# Editing a nanobody against the UPF0102 protein AVO41_02975

How can a nanobody's loops cover a patch of aromatic and aliphatic side chains while also accommodating the polar groups among them? Burying greasy surface is generally favorable, but a polar group stripped of water needs a new partner. That is the problem at this site on AVO41_02975, a UPF0102 protein from Piscirickettsiaceae.

Target sequence: MGWFSQRTGQHKERQAARWLKQQGVHIITRNYRCKGGEIDLIGQTQDKILVFFEVKHRQTSDQGHPAEALTPQKQQRLLHAAQRFVQQHPKYQCDPMRFDLLTFLGEQTTPDWWPAAFGGW

Starting nanobody: EVQLLESGGGLVQPGGSLRLSCAASGRTFGISAMAWFRQAPGKERELVSEINILGIKNYADSVKGRFTISRDNSKNTLYLQMNSLKPEDTAVYYCNAEKFRLFGPDSYWGQGTLVTVSS

Predicted structure:
């Protein structure tokens, strides 16, 4: 099931990017990778908030808050990648920033958007 | 709601040091930036230092090289290490926390702690 879940996740990342554009988010990059981490999507809201998105596909809705499935190790990798991105793109360093989660349930094509879902205080 | 409690203020001689603490409690999930502000008598409140969710730090020019902001996520505590204090640093120091949400930011303030720098 790993490669099927992986392919479904890749489709959902593309769906997420398209949906975010419809919400007015400017997509800066997709599948950002660096040593020690990666981020599914990076975008900026119309209010100039820099947002680091994690996209998750879920088969059922019975798992509690979706951010609880992000391990501390995964959150550290996301944080590291976000830090590297801002180092490489210093024009964003003074913008407000947050980590958001987008979740797709089953075969849904519209994600649930969980702002500031992880990585905060 | 978020509750912020500052401590560590006091009277110190010029050239001395103090360490301010700000303990955050309550519904702290989703805080994405924290800061120290200060207000001297008869003046406007001014930003001293800030730290964001990535750990990027900014300082007012008047305190660069003397003050250091830091945080300890395991204790939900923000710190301001103040070295080489000057009489001009005399002020009430306030802790600030912000959550950046889709429908506008929520901003939270402590009650402040007094720092007096004099002989």
């Amino acid at each position: 099931m790993g490669w099927f879940s992986q392919r479904t996740g890749q489709h959902k990342e593309r769906q997420a990017a398209r949906w975010l554009k419809q919400q007015g988010v400017h997509i800066i990059t997709r599948n950002y990778r660096c040593k020690g981490g990666e981020i599914d999507l990076i975008g900026q809201t119309q209010d100039k908030i820099l947002v680091f998105f994690e996209v998750k596909h879920r088969q059922t809705s019975d798992q509690g808050h979706p951010a609880e499935a992000l391990t501390p190790q995964k959150q550290q990798r996301l944080l590291h990648a976000a830090q590297r991105f801002v180092q490489q793109h210093p024009k964003y360093q003074c913008d407000p920033m947050r980590f958001d989660l987008l979740t797709f349930l089953g075969e849904q094509t519209t994600p649930d958007w969980w702002p500031a879902a992880f990585g905060g205080w | 709601e978020v509750q912020l409690l500052e401590s560590g203020g006091g009277l110190v001689q010029p050239g001395g040091s103090l360490r301010l603490s700000c303990a955050a409690s309550g519904r702290t999930f989703g805080i994405s930036a924290m800061a120290w502000f200060r207000q001297a008598p008869g003046k406007e409140r001014e930003l001293v230092s800030e730290i964001n969710i990535l750990g990027i730090k900014n300082y007012a020019d008047s305190v660069k090289g003397r003050f250091t902001i830091s945080r300890d996520n395991s204790k939900n505590t923000l710190y301001l290490q103040m070295n080489s204090l000057k009489p001009e640093d005399t002020a009430v120091y306030y802790c600030n926390a912000e959550k950046f949400r889709l429908f506008g930011p929520d901003s939270y303030w402590g009650q402040g702690t007094l720092v007096t720098v004099s002989s």

All structures and outcomes here are computed, and none is confirmed by experiment. Residues are numbered sequentially along each chain, without an antibody numbering scheme. Each trial edits the running best, which at first is the starting nanobody.

## N52Y and I56Y

What happens when N52Y and I56Y put two tyrosines into CDR2?

Predicted affinity falls sharply, and both edits are dropped. Beforehand, the binder's Asn52 grazes target Gln93 and Met97, and its Ile56 rests against Gln93. With the tyrosines, the nanobody cannot be placed reliably. The rings may crowd the interface, but neither can be blamed alone.

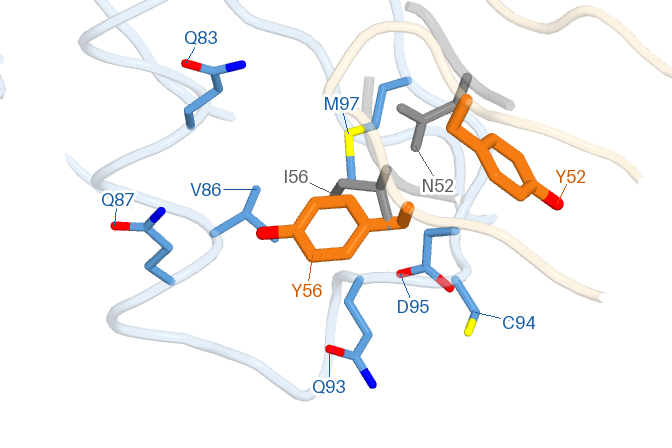
N52Y and I56Y near target Val86, Gln93 and Met97, with old side chains gray, new ones orange and target residues blue. Only one of the repeated predictions is pictured each time, with dashes for its possible hydrogen bonds; a bond that most other predictions lack is treated as absent in the text.

## P105K

How does P105K, a lysine for a proline in CDR3, fare?

Predicted affinity increases, making this the running best. Binder Pro105 has no lasting contact, and the lysine only brushes target Pro96. Elsewhere in the loop, Phe100 now meets target Ile49, and the backbone of Gly104 hydrogen-bonds to target Asp47. Removing the rigid proline may let CDR3 settle closer.

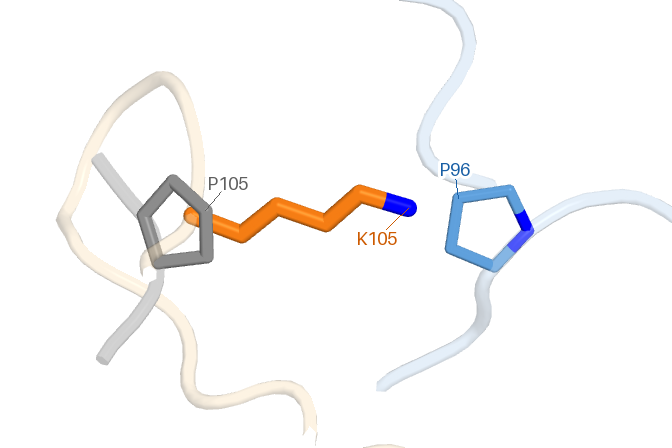
P105K beside target Pro96.

## I53A

What does I53A, a smaller side chain in CDR2, do?

It is predicted to be very harmful. Binder Ile53 lies against target Met97, Phe99, Gly119 and Gly120, whereas the alanine variant has no dependable modelled arrangement. A lone methyl group probably covers too little of this nonpolar surface.

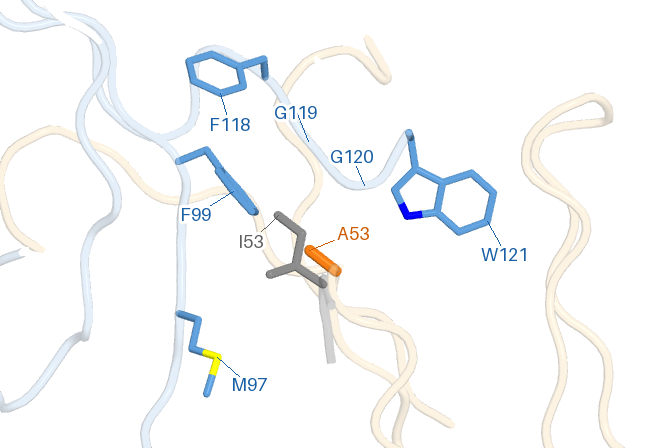
I53A with target Met97, Phe99, Gly119 and Gly120.

## L54K

What follows when L54K brings a positive charge to CDR2?

A large decrease in predicted affinity follows. Binder Leu54 nestles among target Phe52, Ala82, Gln83, Val86, Met97 and Phe99, and its backbone hydrogen-bonds to Gln83. The lysine variant's position is uncertain, plausibly because burying a charge in this mostly hydrophobic pocket is costly.

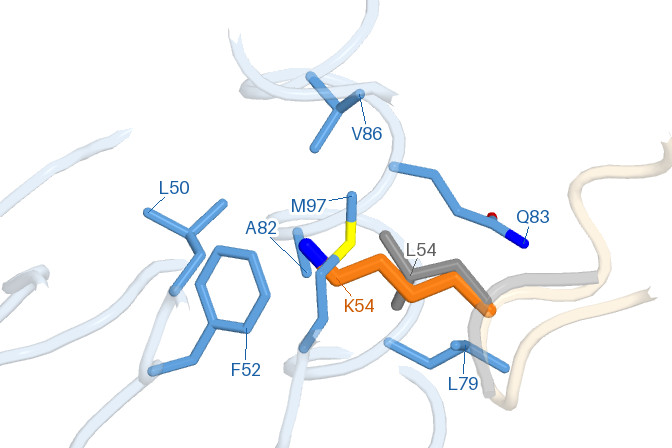
L54K, overlaid on the earlier pose, among target Phe52, Ala82, Gln83, Val86 and Met97.

## N52L

How does N52L, a nonpolar side chain of similar size in CDR2, compare?

Predicted affinity falls steeply. The binder's Asn52 lightly touches target Gln93, Met97 and Trp121, but leucine keeps no regular contact, and binder Leu54 loses target Val86. The asparagine may help shape the loop more than it grips the target.

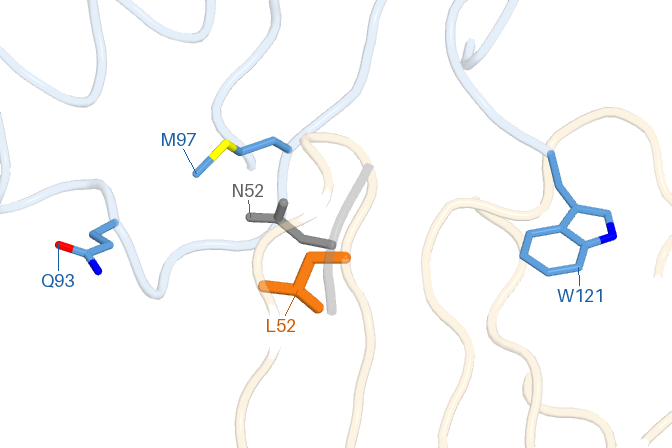
N52L near target Gln93, Met97 and Trp121.

## F103L

What is the effect of F103L, which exchanges a CDR3 ring for a branched chain?

The edit is predicted to be harmful. Binder Phe103 spans target Thr45 and Trp113, while leucine reaches only Trp113. The hydrogen bond from binder Gly104 to target Asp47 also disappears, suggesting that the broader ring helps seat this stretch of loop.

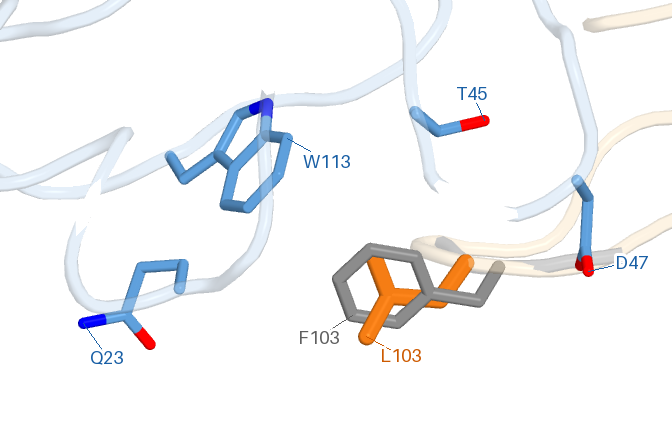
F103L with target Thr45, Asp47 and Trp113.

## S32Y

What if S32Y places an aromatic ring in CDR1?

Predicted affinity decreases greatly. The binder's small Ser32 just reaches target Met97 and Trp121, and with tyrosine no trustworthy complex emerges. There may be too little room for a ring here.

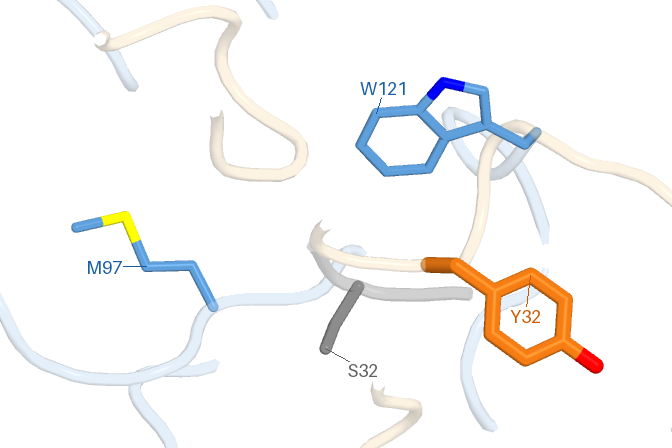
S32Y, overlaid on the earlier pose, beside target Met97 and Trp121.

## I53L

How does I53L, a swap between isomers in CDR2, turn out?

Predicted affinity falls. Of the contacts that binder Ile53 makes with target Met97, Phe99, Gly119 and Gly120, leucine retains only Phe99. The two side chains are about equally greasy, so shape probably matters: isoleucine branches closer to the backbone.

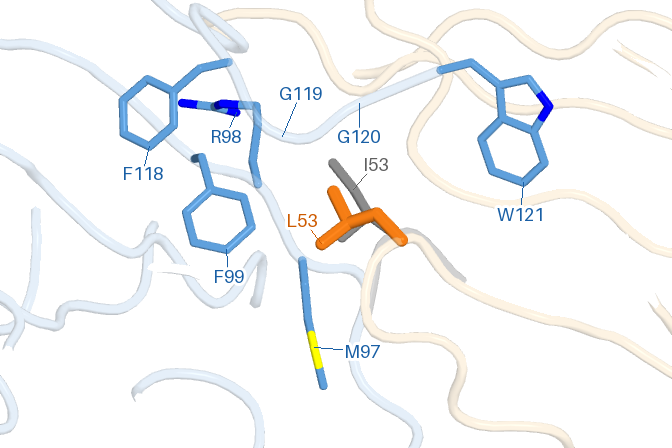
I53L with target Met97, Phe99, Gly119 and Gly120.

## I53N

And I53N, which puts an amide at that position?

This is predicted to be strongly harmful. The isoleucine's fit across target Met97, Phe99 and the two glycines gives way to a complex that cannot be modelled with confidence. Taken with alanine and leucine, this suggests a need for nonpolar bulk of a particular shape.

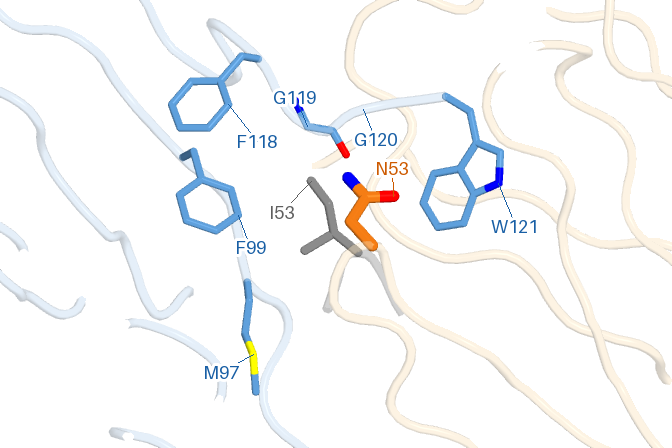
I53N, overlaid on the earlier pose, near target Met97, Phe99, Gly119 and Gly120.

## F29L and L54F

What comes of pairing F29L in CDR1 with L54F in CDR2?

Predicted affinity falls a long way. In the running best, binder Phe29 covers target Ala116 and Ala117, and binder Leu54 fills the pocket around target Phe52. The variant finds no convincing placement. A ring may overfill that pocket, though the edits are not tested separately.

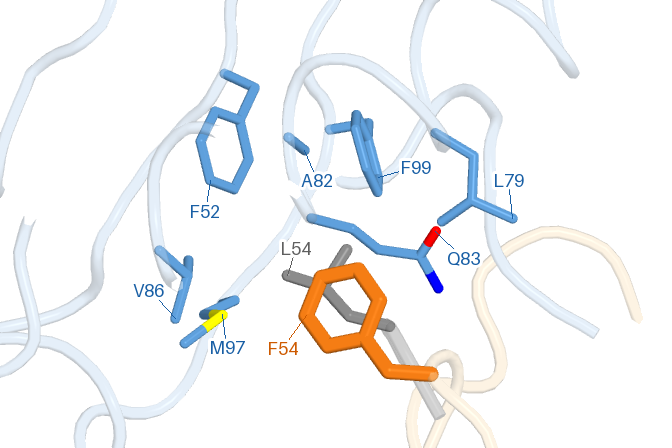
L54F among target Phe52, Ala82, Val86, Met97 and Phe99.

## F29W

What does F29W, a larger ring in CDR1, bring?

It is predicted to be harmless, with about the same result, and the running best keeps Phe29. Tryptophan only skims target Ala117, where phenylalanine lies against both Ala116 and Ala117. Close ring contact here may therefore contribute little.

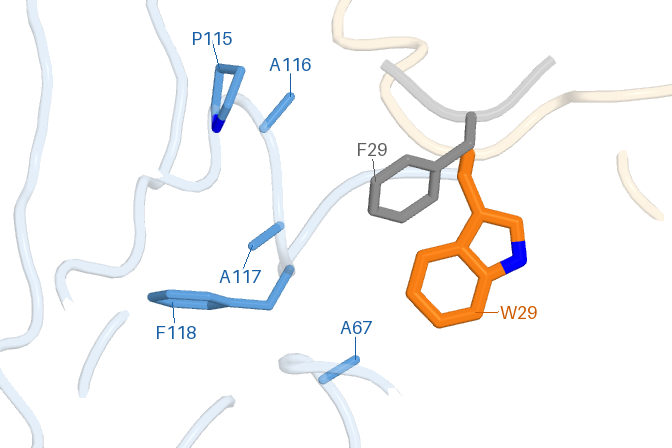
F29W beside target Ala116 and Ala117.

## G30E

How does the design respond to G30E, an acidic side chain in CDR1?

Its predicted affinity decreases sharply. Binder Gly30 grazes target Ala116, while glutamate finds no stable partner. The binder's Phe29 loses target Ala117, and its Phe100 leaves target Ile49 and Pro96 for Ala116. Glycine may permit a backbone shape on which both loops depend.

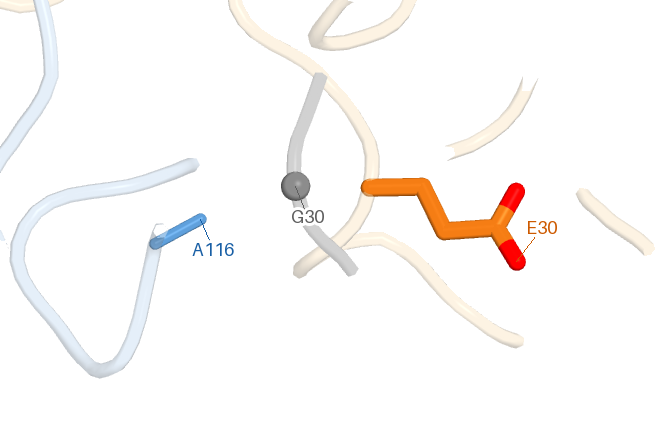
G30E near target Ala116.

## M34L and N52D

What do M34L in CDR1 and N52D in CDR2 do together?

The pair is predicted to be harmful and is not kept. Leucine, like methionine, sits against target Trp121, which binder Ala24 and Asn73 now also reach. Aspartate gives up the asparagine's faint contacts with target Gln93, Met97 and Trp121, and binder Leu54 loses target Phe52. This trial alone cannot separate the edits.

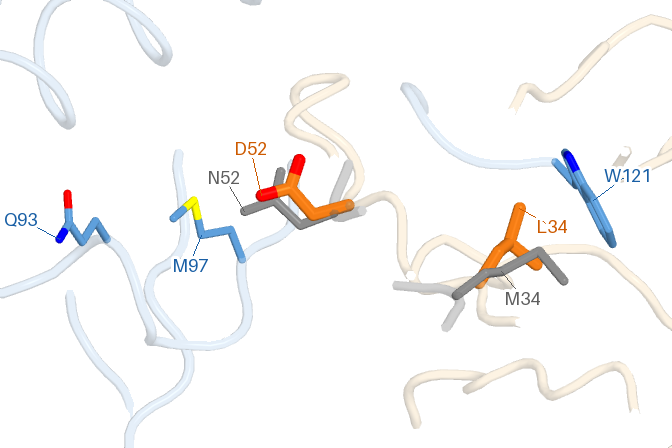
M34L and N52D with target Gln93, Met97 and Trp121.

## M34L

What about M34L by itself?

Predicted affinity rises, and the edit joins P105K in the running best. Binder Leu34 keeps the contact with target Trp121, and the binder's Ala24 and Asn73 move against that ring as its Arg71 lets go. The shorter, branched leucine may seat the tryptophan better. The comparison also points to N52D as the harmful edit in the previous pair.

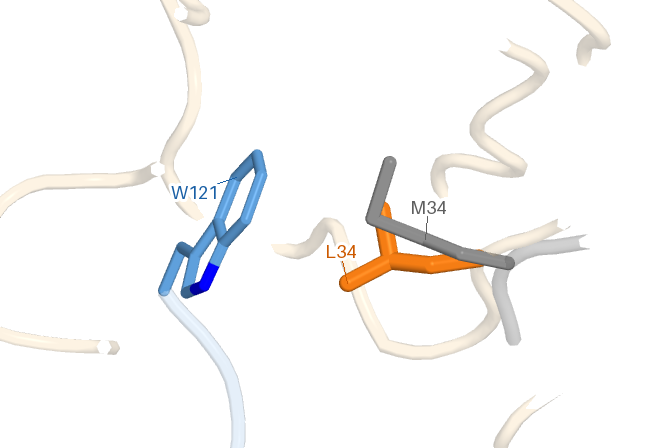
M34L beside target Trp121.

## L34A and R101S

What results when L34A in CDR1 and R101S in CDR3 shorten two side chains?

Predicted affinity decreases, so neither is carried forward. Alanine still touches target Trp121, now joined by binder Leu4 and Leu78. However, that tryptophan loses its hydrogen bonds with binder Ile31 and Asn73, and its contact with binder Asn76. The backbone of binder Arg101 hydrogen-bonds to target Arg98, whereas serine merely brushes Arg98 and Pro115. Either edit could account for the loss.

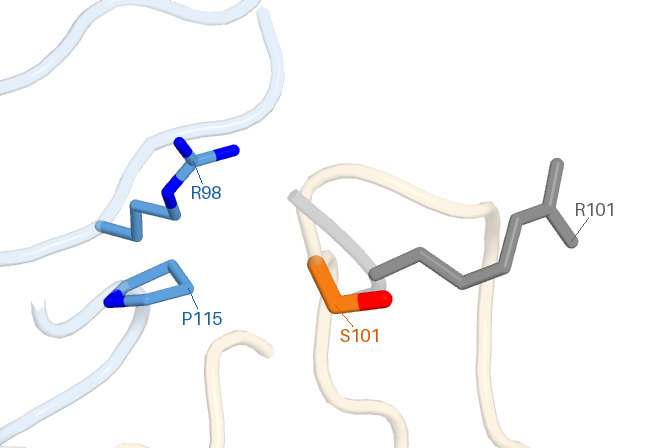
R101S near target Arg98 and Pro115.

## F29R and F100V

What happens when F29R in CDR1 and F100V in CDR3 replace two phenylalanines?

Together they are predicted to be helpful, and both enter the running best. Binder Phe29, by now against target His65 and Ala117, becomes an arginine that lies along target Ala116 and hydrogen-bonds to the backbone of Ala116 and Ala117. Arginine's hydrogen-bond donors generally suit exposed carbonyl oxygens.

Binder Val100 keeps the former ring's contacts with target Ile49 and Arg98 but gives up Pro96 and Met97. Binder Ile56 gains target Val86. Target Trp121 regains binder Arg71 while losing binder Ala24 and the hydrogen bonds with Ile31 and Asn73. The arginine's bonds may outweigh these losses, but neither edit can be credited alone.

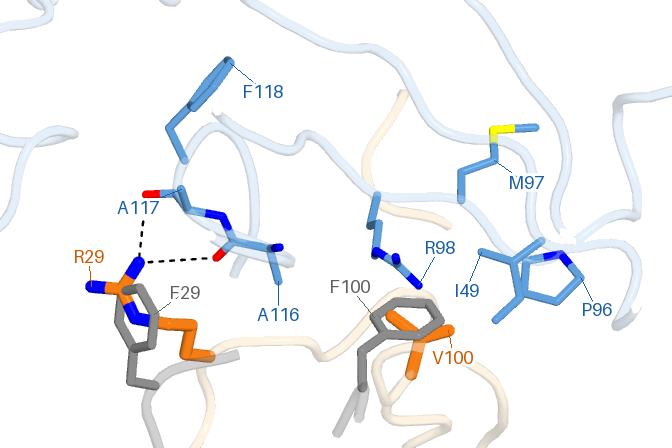
F29R and F100V with target Ile49, Pro96, Arg98, Ala116 and Ala117.

## L54Y

How does L54Y, a ring bearing a hydroxyl in CDR2, fare?

Predicted affinity falls heavily, and leucine stays. Binder Leu54 occupies the pocket lined by target Phe52, Val86 and Phe99, while the tyrosine variant's docking is unresolved. As with lysine, a longer side chain with a polar tip probably suits this space poorly.

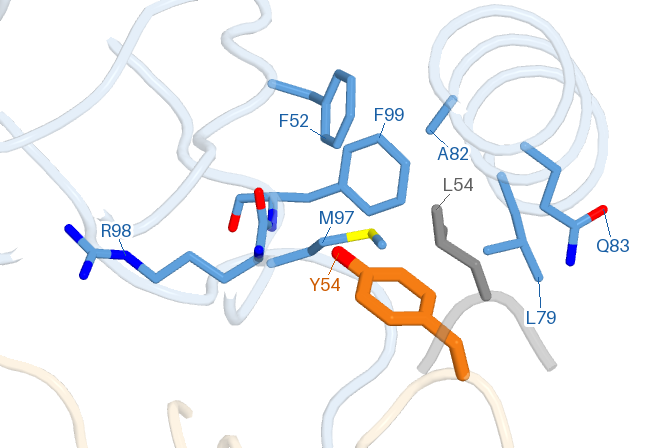
L54Y among target Phe52, Ala82, Gln83, Met97 and Phe99.

## The overall best

The best design carries F29R, M34L, F100V and P105K. Its predicted affinity is far higher than that of the starting nanobody, and its interface is modelled with confidence.

Final nanobody: EVQLLESGGGLVQPGGSLRLSCAASGRTRGISALAWFRQAPGKERELVSEINILGIKNYADSVKGRFTISRDNSKNTLYLQMNSLKPEDTAVYYCNAEKVRLFGKDSYWGQGTLVTVSS

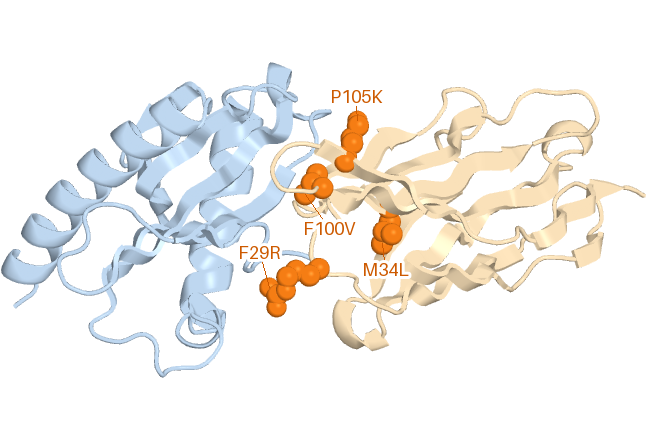
The whole final complex, with the target pale blue, the binder pale orange and side chains that differ from the start as orange spheres.

## What does this target want from a binder?

The predictions favor a closely fitted aliphatic center in CDR2, with binder Ile53 against target Met97 and Phe99 and binder Leu54 in the pocket around target Phe52 and Val86. Against target Trp121, they prefer leucine to methionine at binder position 34, alongside Ile31 and Arg71.

In CDR3, the favored design hydrogen-bonds to target Arg98 through the backbone of binder Arg101 and Leu102, and lays the ring of binder Phe103 across target Thr45 and Trp113. Lysine is preferred to proline at binder position 105. Binder Arg29, which bonds to the target's backbone, and the compact Val100 are favored as a pair.

The predictions argue against shrinking, reshaping or adding polarity to binder Ile53, and against a charge or ring at position 54. They also favor keeping the binder's Gly30, Ser32 and Asn52: these make only light contact with the target, yet every variant that replaces one has lower predicted affinity.